Interviewer: How does an antibody grip a loop of five consecutive aspartates, whose negative charges are costly to pull out of water? That is the problem posed by this site on the nucleoid-associated protein YbaB, from Mycobacteriaceae.

The target is: MTTPTTTANPAAAAALKANDAMLGLIYDWIEEAEEFLSSGDDDDDVIVVHDSRGRLIDLDVREGLQRELTVDELNDQINAALGDNAERARKGIDAISERLFQRCAELIPEELRKHPVADQLSAAMKGQRG

The starting Fv is: VH: QVQLQESGPGLVKPSETLSLTCTVSGFSSGIFWIHWVRQAPGKGLEWLGVISSSGDANYNTPFTSRLTISVDTSKNQFSLKLSSVTAADTAVYYCARFGPRGQGHWGQGTLVTVSS VL: EIVLTQSPDFQSVTPKEKVTITCRASQSVRKKLHWYQQKPDQSPKLLIKHANELQSGIPSRFSGSGSGTDFTLTINSLEAEDAATYYCQQTFRKPRTFGQGTKLEIK

This is the structural model for those sequences.
Amino acid sequence: MTTPTTTANPAAAAALKANDAMLGLIYDWIEEAEEFLSSGDDDDDVIVVHDSRGRLIDLDVREGLQRELTVDELNDQINAALGDNAERARKGIDAISERLFQRCAELIPEELRKHPVADQLSAAMKGQRG
Amino acid sequence: QVQLQESGPGLVKPSETLSLTCTVSGFSSGIFWIHWVRQAPGKGLEWLGVISSSGDANYNTPFTSRLTISVDTSKNQFSLKLSSVTAADTAVYYCARFGPRGQGHWGQGTLVTVSS
Amino acid sequence: EIVLTQSPDFQSVTPKEKVTITCRASQSVRKKLHWYQQKPDQSPKLLIKHANELQSGIPSRFSGSGSGTDFTLTINSLEAEDAATYYCQQTFRKPRTFGQGTKLEIK
């Protein structure tokens, strides 16, 4: 042989099918990331909207807020809202990526799951976080 | 117009997990935040926590160990789970969007009774 | 946590009289103080947001004032349908908090 075609070898066929499914998941991830937005709470005085790349999409200041605050206080609120929402955006895109990794790990064929890399990927996909 | 509706079982046994769903409809596009508030019979309003439609959540401090709030964006459904319940958790549970931009929309509330 | 203390807890009032309810915050909430009305077996209904902004569909006999720590809800010429429990709420910081409530009854 000793080298059957990929369609004749059950393990090779399963690996090709898993790879095709993973490519589909990657395209789904790209679309989800491109549509992602993060925003502050509806009841906040300053609301900031970011996209997945951290670009500023919108900045909304409640009407009349500038008459309630000093210039320094208003600047502080705007900067805090920008920083808070940038962090929220980072957390959001990380969560989207984590779901991709988990779904890809679920597609790993049984033959490959006993490999040390699969164990490391599974542990990472379980969200080893504080 | 935004509409919110709570649903879930009305009776939960002590030590078990209370599980509720808030279904949101009639909203415009964008990110929004759903707050959870409860009211024990004859008592005042108690804020439990909040979650965004993108999954960012904050909890009131007494509940951080027992409360989980989550969202299923494909269904516009927000879930609340409160573990290890006691009679003190008997209340009407509300989901809400607060002002100034959320216009103060509240669901009708659902009574959950914790009883053996 | 910002504690809101309402006064009075309960008041029995003659129709057409003026009613004043106060809310004191344990620290400044600027104008992020809102008033709700709740009738038995109903959800809270927003009356006033940002201390003094009367909501659409709410009668003009309701008004609000205050900033910082001391806030007032006023009902000019009380009507029978105004019998309810009234709550203040702050949204300046999380956790969002409510006052303990003020129950109004009609004599």
């Amino acid at each position: 042989m000793t080298t059957p075609t990929t369609t004749a070898n059950p393990a090779a066929a399963a690996a090709l099918k898993a790879n095709d499914a993973m490519l589909g998941l990657i395209y789904d991830w790209i679309e989800e990331a491109e549509e992602f937005l993060s925003s502050g709470d509806d009841d906040d005085d300053v609301i900031v909207v970011h996209d997945s790349r951290g670009r500023l999409i919108d900045l909304d200041v409640r009407e009349g807020l500038q008459r309630e605050l000093t210039v320094d206080e208003l600047n502080d609120q705007i900067n805090a809202a920008l920083g808070d929402n940038a962090e929220r955006a980072r957390k959001g895109i990380d969560a989207i990526s984590e779901r991709l990794f988990q779904r890809c790990a679920e597609l790993i064929p049984e033959e490959l799951r006993k490999h040390p890399v699969a164990d490391q990927l599974s542990a990472a996909m379980k969200g080893q976080r504080g | 117009q935004v509409q919110l509706q709570e649903s879930g079982p009305g009776l939960v046994k002590p030590s078990e997990t209370l599980s509720l769903t808030c279904t949101v409809s009639g909203f415009s596009s964008g990110i929004f935040w759903i707050h959870w508030v409860r009211q024990a019979p004859g008592k005042g309003l108690e804020w439990l926590g909040v979650i965004s439609s993108s999954g960012d959540a904050n909890y009131n401090t007494p509940f951080t160990s027992r409360l989980t709030i989550s969202v299923d964006t494909s269904k516009n459904q927000f879930s609340l789970k409160l573990s290890s319940v006691t009679a003190a958790d008997t209340a009407v549970y509300y989901c809400a969007r607060f002002g100034p931009r959320g216009q103060g929309h509240w669901g009708q509330g659902t009574l959950v009774t914790v009883s053996s | 946590e910002i504690v809101l203390t309402q006064s009075p807890d309960f008041q029995s009032v003659t129709p057409k009289e003026k009613v004043t309810i106060t809310c004191r915050a344990s620290q400044s909430v600027r104008k992020k103080l809102h008033w709700y009305q709740q009738k038995p077996d109903q959800s809270p209904k927003l009356l006033i947001k940002h201390a003094n902004e009367l909501q659409s569909g709410i009668p003009s006999r309701f008004s609000g004032s205050g900033s910082g720590t001391d806030f007032t809800l006023t009902i000019n010429s009380l009507e029978a349908e105004d019998a309810a429990t009234y709550y203040c709420q702050q949204t300046f910081r999380k956790p969002r908090t409510f006052g303990q409530g003020t129950k109004l009854e009609i004599k």

Designer: Every structure and outcome here comes from computer prediction, not measurement. Binder residues carry HC or LC, for heavy or light chain, and are numbered sequentially along each; unprefixed residues are the target's.

Interviewer: LC R30 rests against L69. Is binding gained or reduced with LC R30S?

Designer: Neither; predicted binding is about unchanged, so the starting design remains the incumbent. Serine only grazes E68, suggesting that the L69 contact is dispensable here.

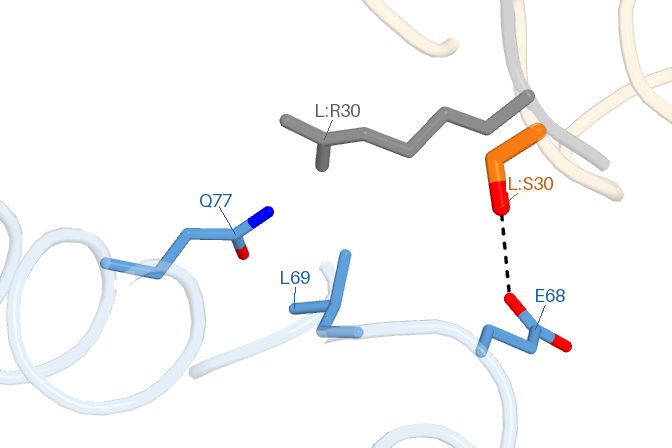
LC R30S near E68, L69 and Q77, with the old side chain gray, the new one orange and target residues blue. In every panel, a dashed line is a polar contact in that particular model; a bond that most other predictions lack is treated as absent in the text.

Interviewer: HC P100 and LC T91 lie against D43, while LC K32 bonds to its backbone and pairs with D45. Does HC P100R/LC K32R/LC T91S improve complementarity?

Designer: Yes, modelled binding improves, and this becomes the incumbent. HC R100 salt-bridges D60, hydrogen-bonds to the backbone at D42, D44 and D60, and lies against I47 and R62, partly displacing HC R101. LC R32 keeps the lysine's contacts and adds D44, while LC S91 hardly reaches D43. The reach and charge of HC R100 plausibly help, though no replacement is isolated.

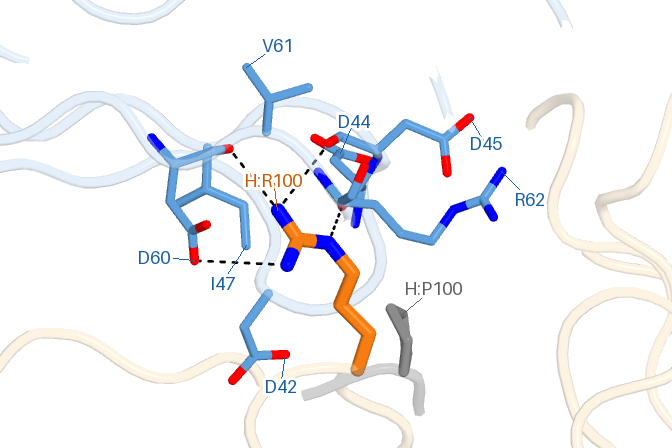
HC P100R among D42, D44, D45, I47, D60 and R62.

Interviewer: HC F98 leans on D43, LC S91 brushes it, and LC R32 spans D43 to D45. Does HC F98K/LC R32N/LC S91N improve affinity?

Designer: No, predicted affinity is steady, and the incumbent stays. LC N32 hydrogen-bonds to D45 and LC N91 to D43, which HC K98 only skims. New hydrogen bonds may offset the lost packing and salt bridge.

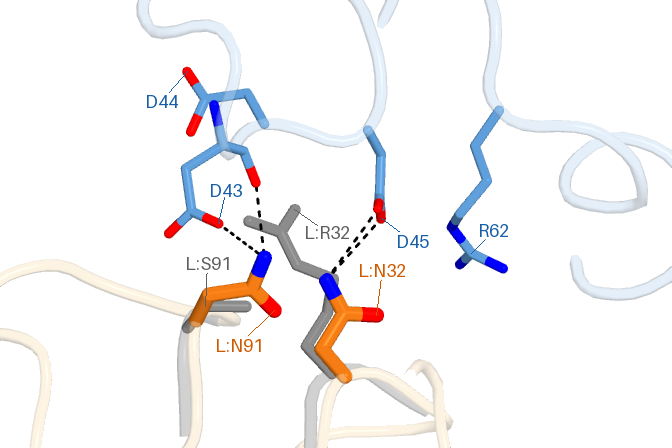
LC R32N/LC S91N beside D43, D44, D45 and R62.

Interviewer: HC R101 now has no stable target contact. Verdict on HC R101L?

Designer: Detrimental, in the prediction. Leucine finds no partner either, and LC R30 loses contacts with L69 and E73. Local contacts don't explain this, although positive charge may help at a distance.

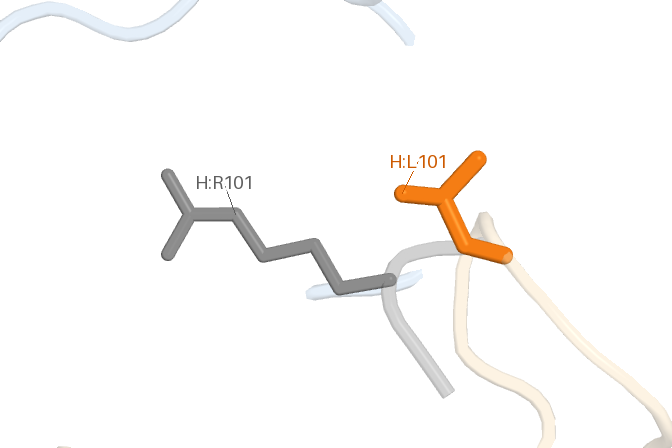
HC R101L, with the old binder laid onto the new pose and no target residue close enough to draw.

Interviewer: HC R100 holds D60 and the loop backbone, with HC R101 still unengaged. Could HC R100K/HC R101M boost binding?

Designer: No, it is expected to reduce binding. Lysine keeps only the D60 salt bridge, methionine stays unengaged, and LC K94 and LC R96 lose bridges to D41 and D44 respectively. Lysine probably cannot reproduce arginine's spread of hydrogen bonds, but losing HC R101 may also matter.

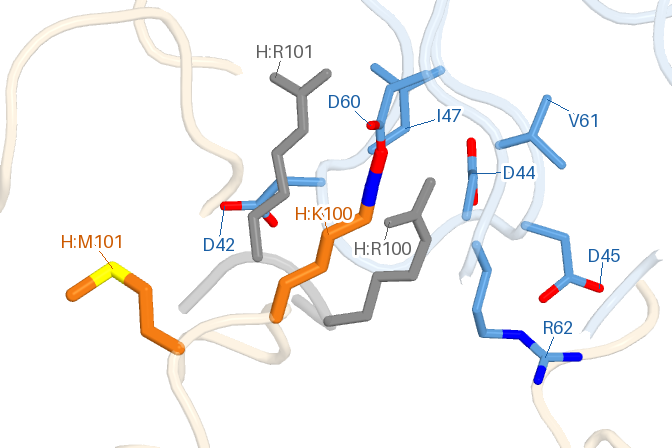
HC R100K/HC R101M near D42, D44, D45, I47, D60 and R62.

Interviewer: HC G30 makes no lasting contact. Which binds more tightly, HC G30P or the incumbent?

Designer: The variant, by prediction, so it takes over. Proline nestles against L37, and HC R97 gains packing with D42. The ring offers leucine a nonpolar surface and may also stiffen the binder's loop.

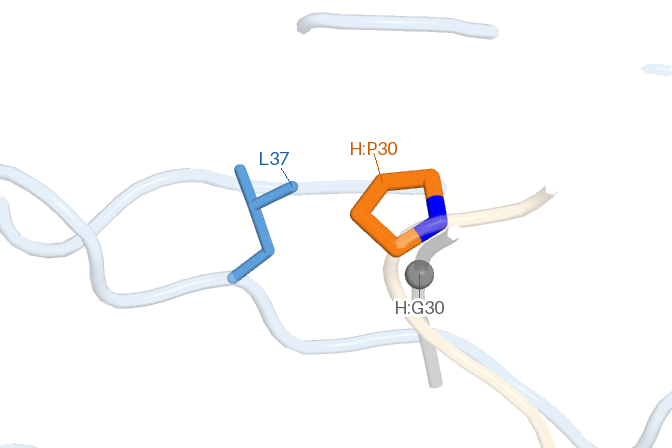
HC G30P beside L37.

Interviewer: LC R32 pairs with D44 and D45 and bonds to the D43 backbone. Is binding gained or reduced with LC R32S?

Designer: Neither, as modelled, so arginine stays. Serine merely brushes D45 and R62, and LC E53 loses its bridge to R62. These salt bridges may barely repay the cost of shedding water.

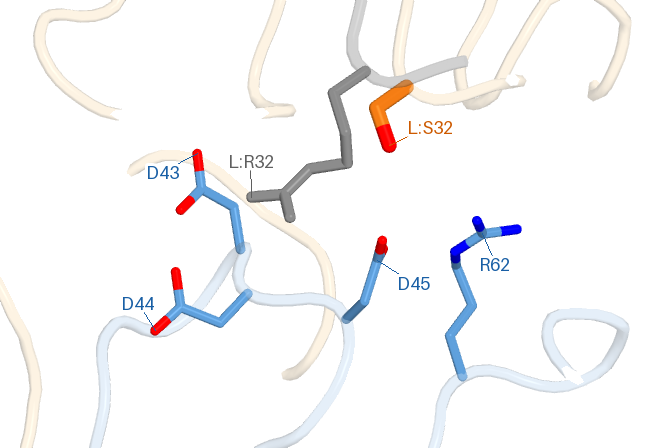
LC R32S near D43, D44, D45 and R62.

Interviewer: HC F32 grazes D42, HC R97 salt-bridges it, and HC F98 leans on D43. Does HC F32Y/HC R97E/HC F98K improve the fit?

Designer: No, computed binding worsens. HC K98 pairs with D43, but HC Y32 and HC E97 hold nothing steadily. Despite some gains around D42 and D43, contacts with L37, S38 and S39 are lost. Placing an acid near aspartates is the likeliest cause, though it isn't isolated.

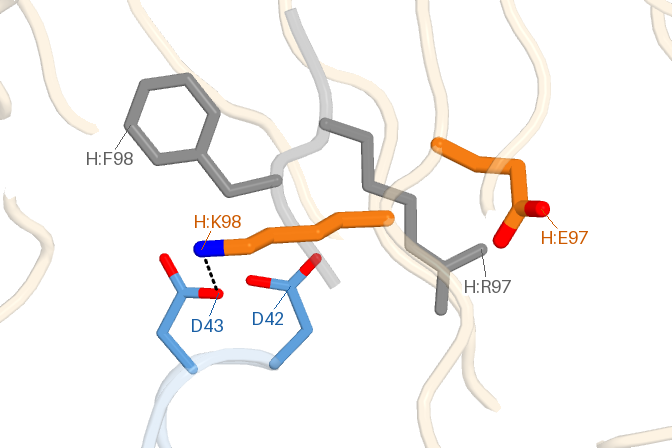
HC R97E/HC F98K near D42 and D43.

Interviewer: Take HC F98 again, on D43, and HC R100, bonded to D44, D45 and D60. Does HC F98S/HC R100Q raise affinity?

Designer: No, predicted affinity drops sharply. Serine hydrogen-bonds to D42, while glutamine keeps only I47. HC R101 picks up D44 and R62, but contacts along L37 to S39 are lost. Removing the charged network and aromatic packing together probably loosens the interface.

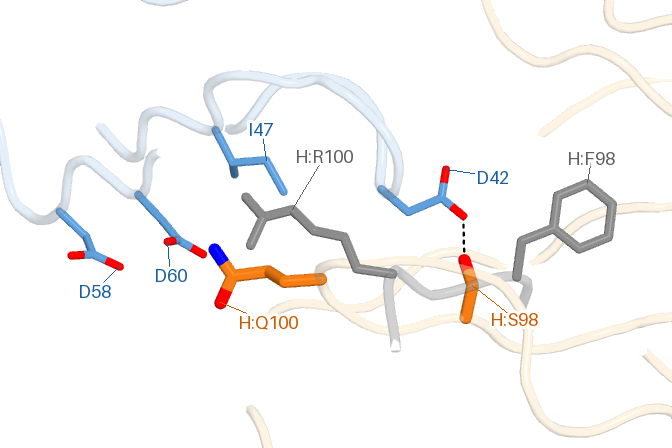
HC F98S/HC R100Q near D42, I47, D58 and D60, with the old binder laid onto the new pose.

Interviewer: HC R100 has that same network, LC K31 touches E68, and LC R96 bridges D41, D43 and D44. Verdict on HC R100P/LC K31S/LC R96Y?

Designer: Detrimental, as computed. Proline scarcely reaches D42, serine hydrogen-bonds to E68, and tyrosine to D43. Those neutral bonds seem a poor exchange for two arginines at an acidic loop.

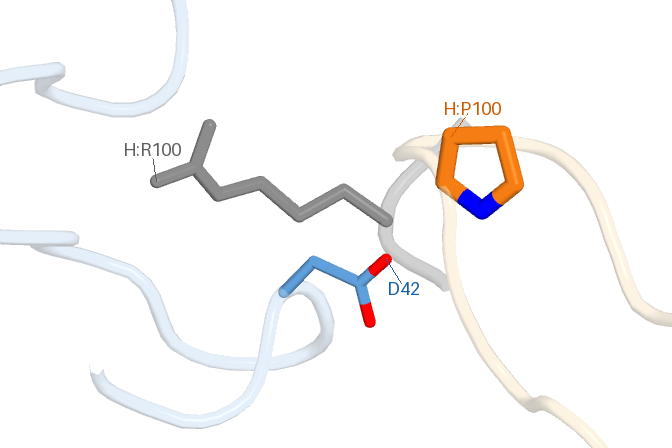
HC R100P near D42, with the old binder laid onto the new pose.

Interviewer: HC G99 skims D42 and D43, and LC K31 still touches E68. Could HC G99E/LC K31S boost binding?

Designer: Yes, it is predicted to, and both replacements carry forward. Serine hydrogen-bonds to R62 and E68, while glutamate only skims the same aspartates. LC R32 and LC K94 lose bridges to D44 and D41 respectively. A small neutral hydroxyl may suit the mixed charges of R62 and E68, but the credit can't be divided.

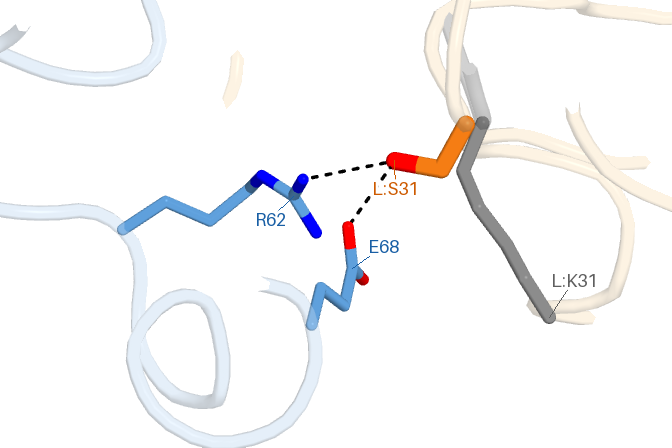
LC K31S beside R62 and E68.

Interviewer: HC S54 lightly touches F36 and L37. Which binds more tightly, HC S54N or the incumbent?

Designer: Neither; their predictions look equivalent, so serine stays. Asparagine meets F36 and bonds to the L37 backbone, but HC D56 loses packing with R88, perhaps cancelling the gain.

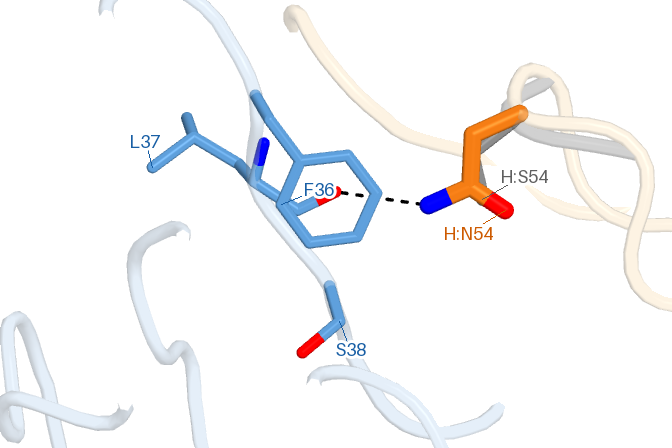
HC S54N beside F36, L37 and S38.

Interviewer: HC I31 sits against S38 and S39. Is binding gained or reduced with HC I31V?

Designer: Neither, by prediction, and isoleucine remains. Valine keeps both contacts and adds L37, so either branched side chain seems to fit.

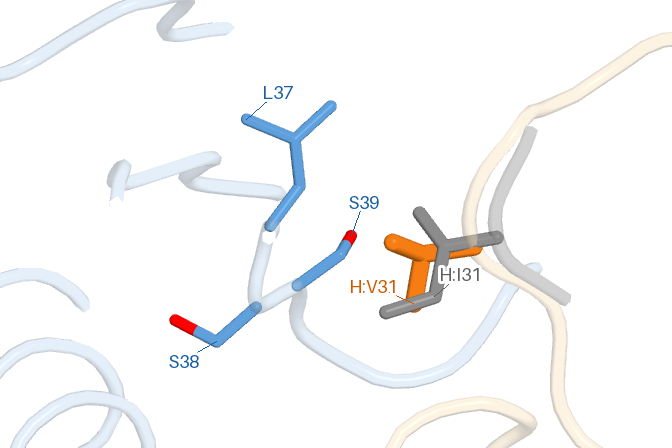
HC I31V beside L37, S38 and S39.

Interviewer: HC D56 pairs with R88, LC S31 bonds to R62 and E68, and LC R32 bridges D43 and D45. Does HC D56I/LC S31N/LC R32H improve complementarity?

Designer: No, modelled binding worsens. Isoleucine touches R88 without pairing, asparagine keeps only E68, and histidine hydrogen-bonds to D45. HC R100 also loses its backbone bond with D42. Since LC R32 tolerates other replacements, the lost links to R88 or R62 are likelier causes.

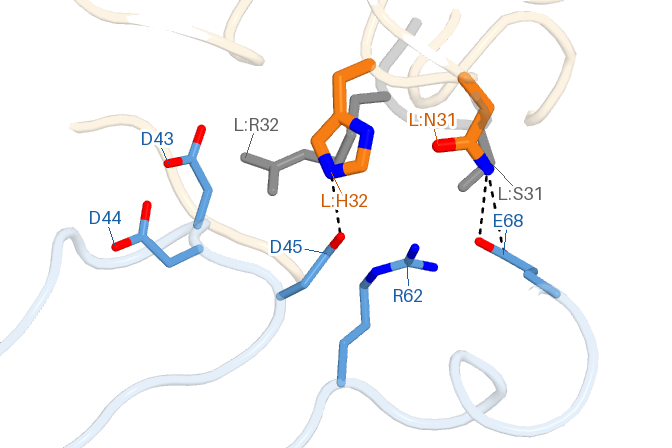
LC S31N/LC R32H near D43, D44, D45, R62 and E68.

Interviewer: LC N52 has no persistent target contact. Does LC N52S improve affinity?

Designer: No, expected affinity holds level, and the incumbent stays. Serine makes no steady contact either, which probably explains why.

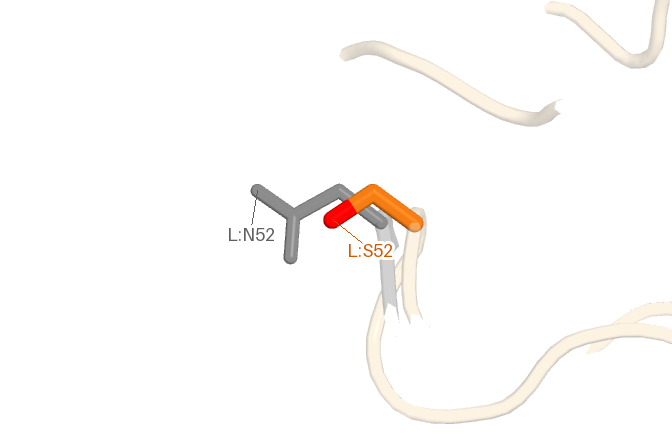
LC N52S, with no target residue close enough to draw.

Interviewer: Which design comes out best overall?

Designer: The one carrying HC G30P/HC G99E/HC P100R and LC K31S/LC K32R/LC T91S. It is predicted to bind far better than the start, with moderate confidence in its interface.

Its sequence is: VH: QVQLQESGPGLVKPSETLSLTCTVSGFSSPIFWIHWVRQAPGKGLEWLGVISSSGDANYNTPFTSRLTISVDTSKNQFSLKLSSVTAADTAVYYCARFERRGQGHWGQGTLVTVSS VL: EIVLTQSPDFQSVTPKEKVTITCRASQSVRSRLHWYQQKPDQSPKLLIKHANELQSGIPSRFSGSGSGTDFTLTINSLEAEDAATYYCQQSFRKPRTFGQGTKLEIK

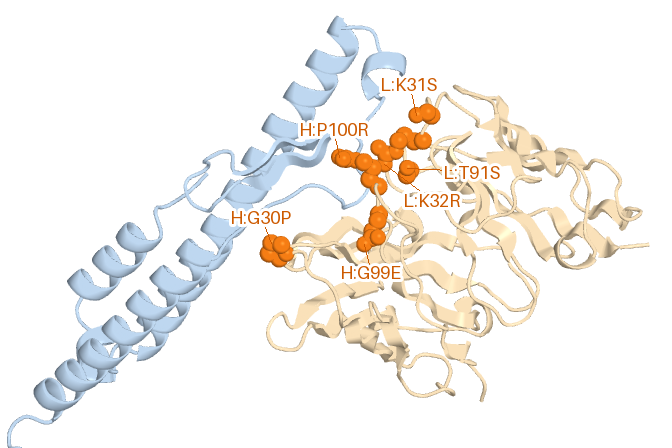
The final complex, with the target pale blue, the binder pale orange and side chains that differ from the start as orange spheres.

Interviewer: So what does this target want from a binder?

Designer: The predictions favor arginines around the aspartate loop: HC R100 for its backbone and D60, HC R97 for D42, and LC R96 for D41 and D43. They also favor keeping HC R101, which ends up paired with D60. Aromatic HC W33 and HC F98 line the loop, and HC H35 hydrogen-bonds to D41. At the edges, the favored design offers nonpolar HC P30 to L37, acidic HC D56 to R88, and small, polar LC S31 to R62 and E68.

Not every positive charge counts, since LC R30 and LC R32 each tolerate serine. But the predictions argue against neutralizing, shortening or reversing the central arginines, with the caution that most of that evidence comes from combined replacements.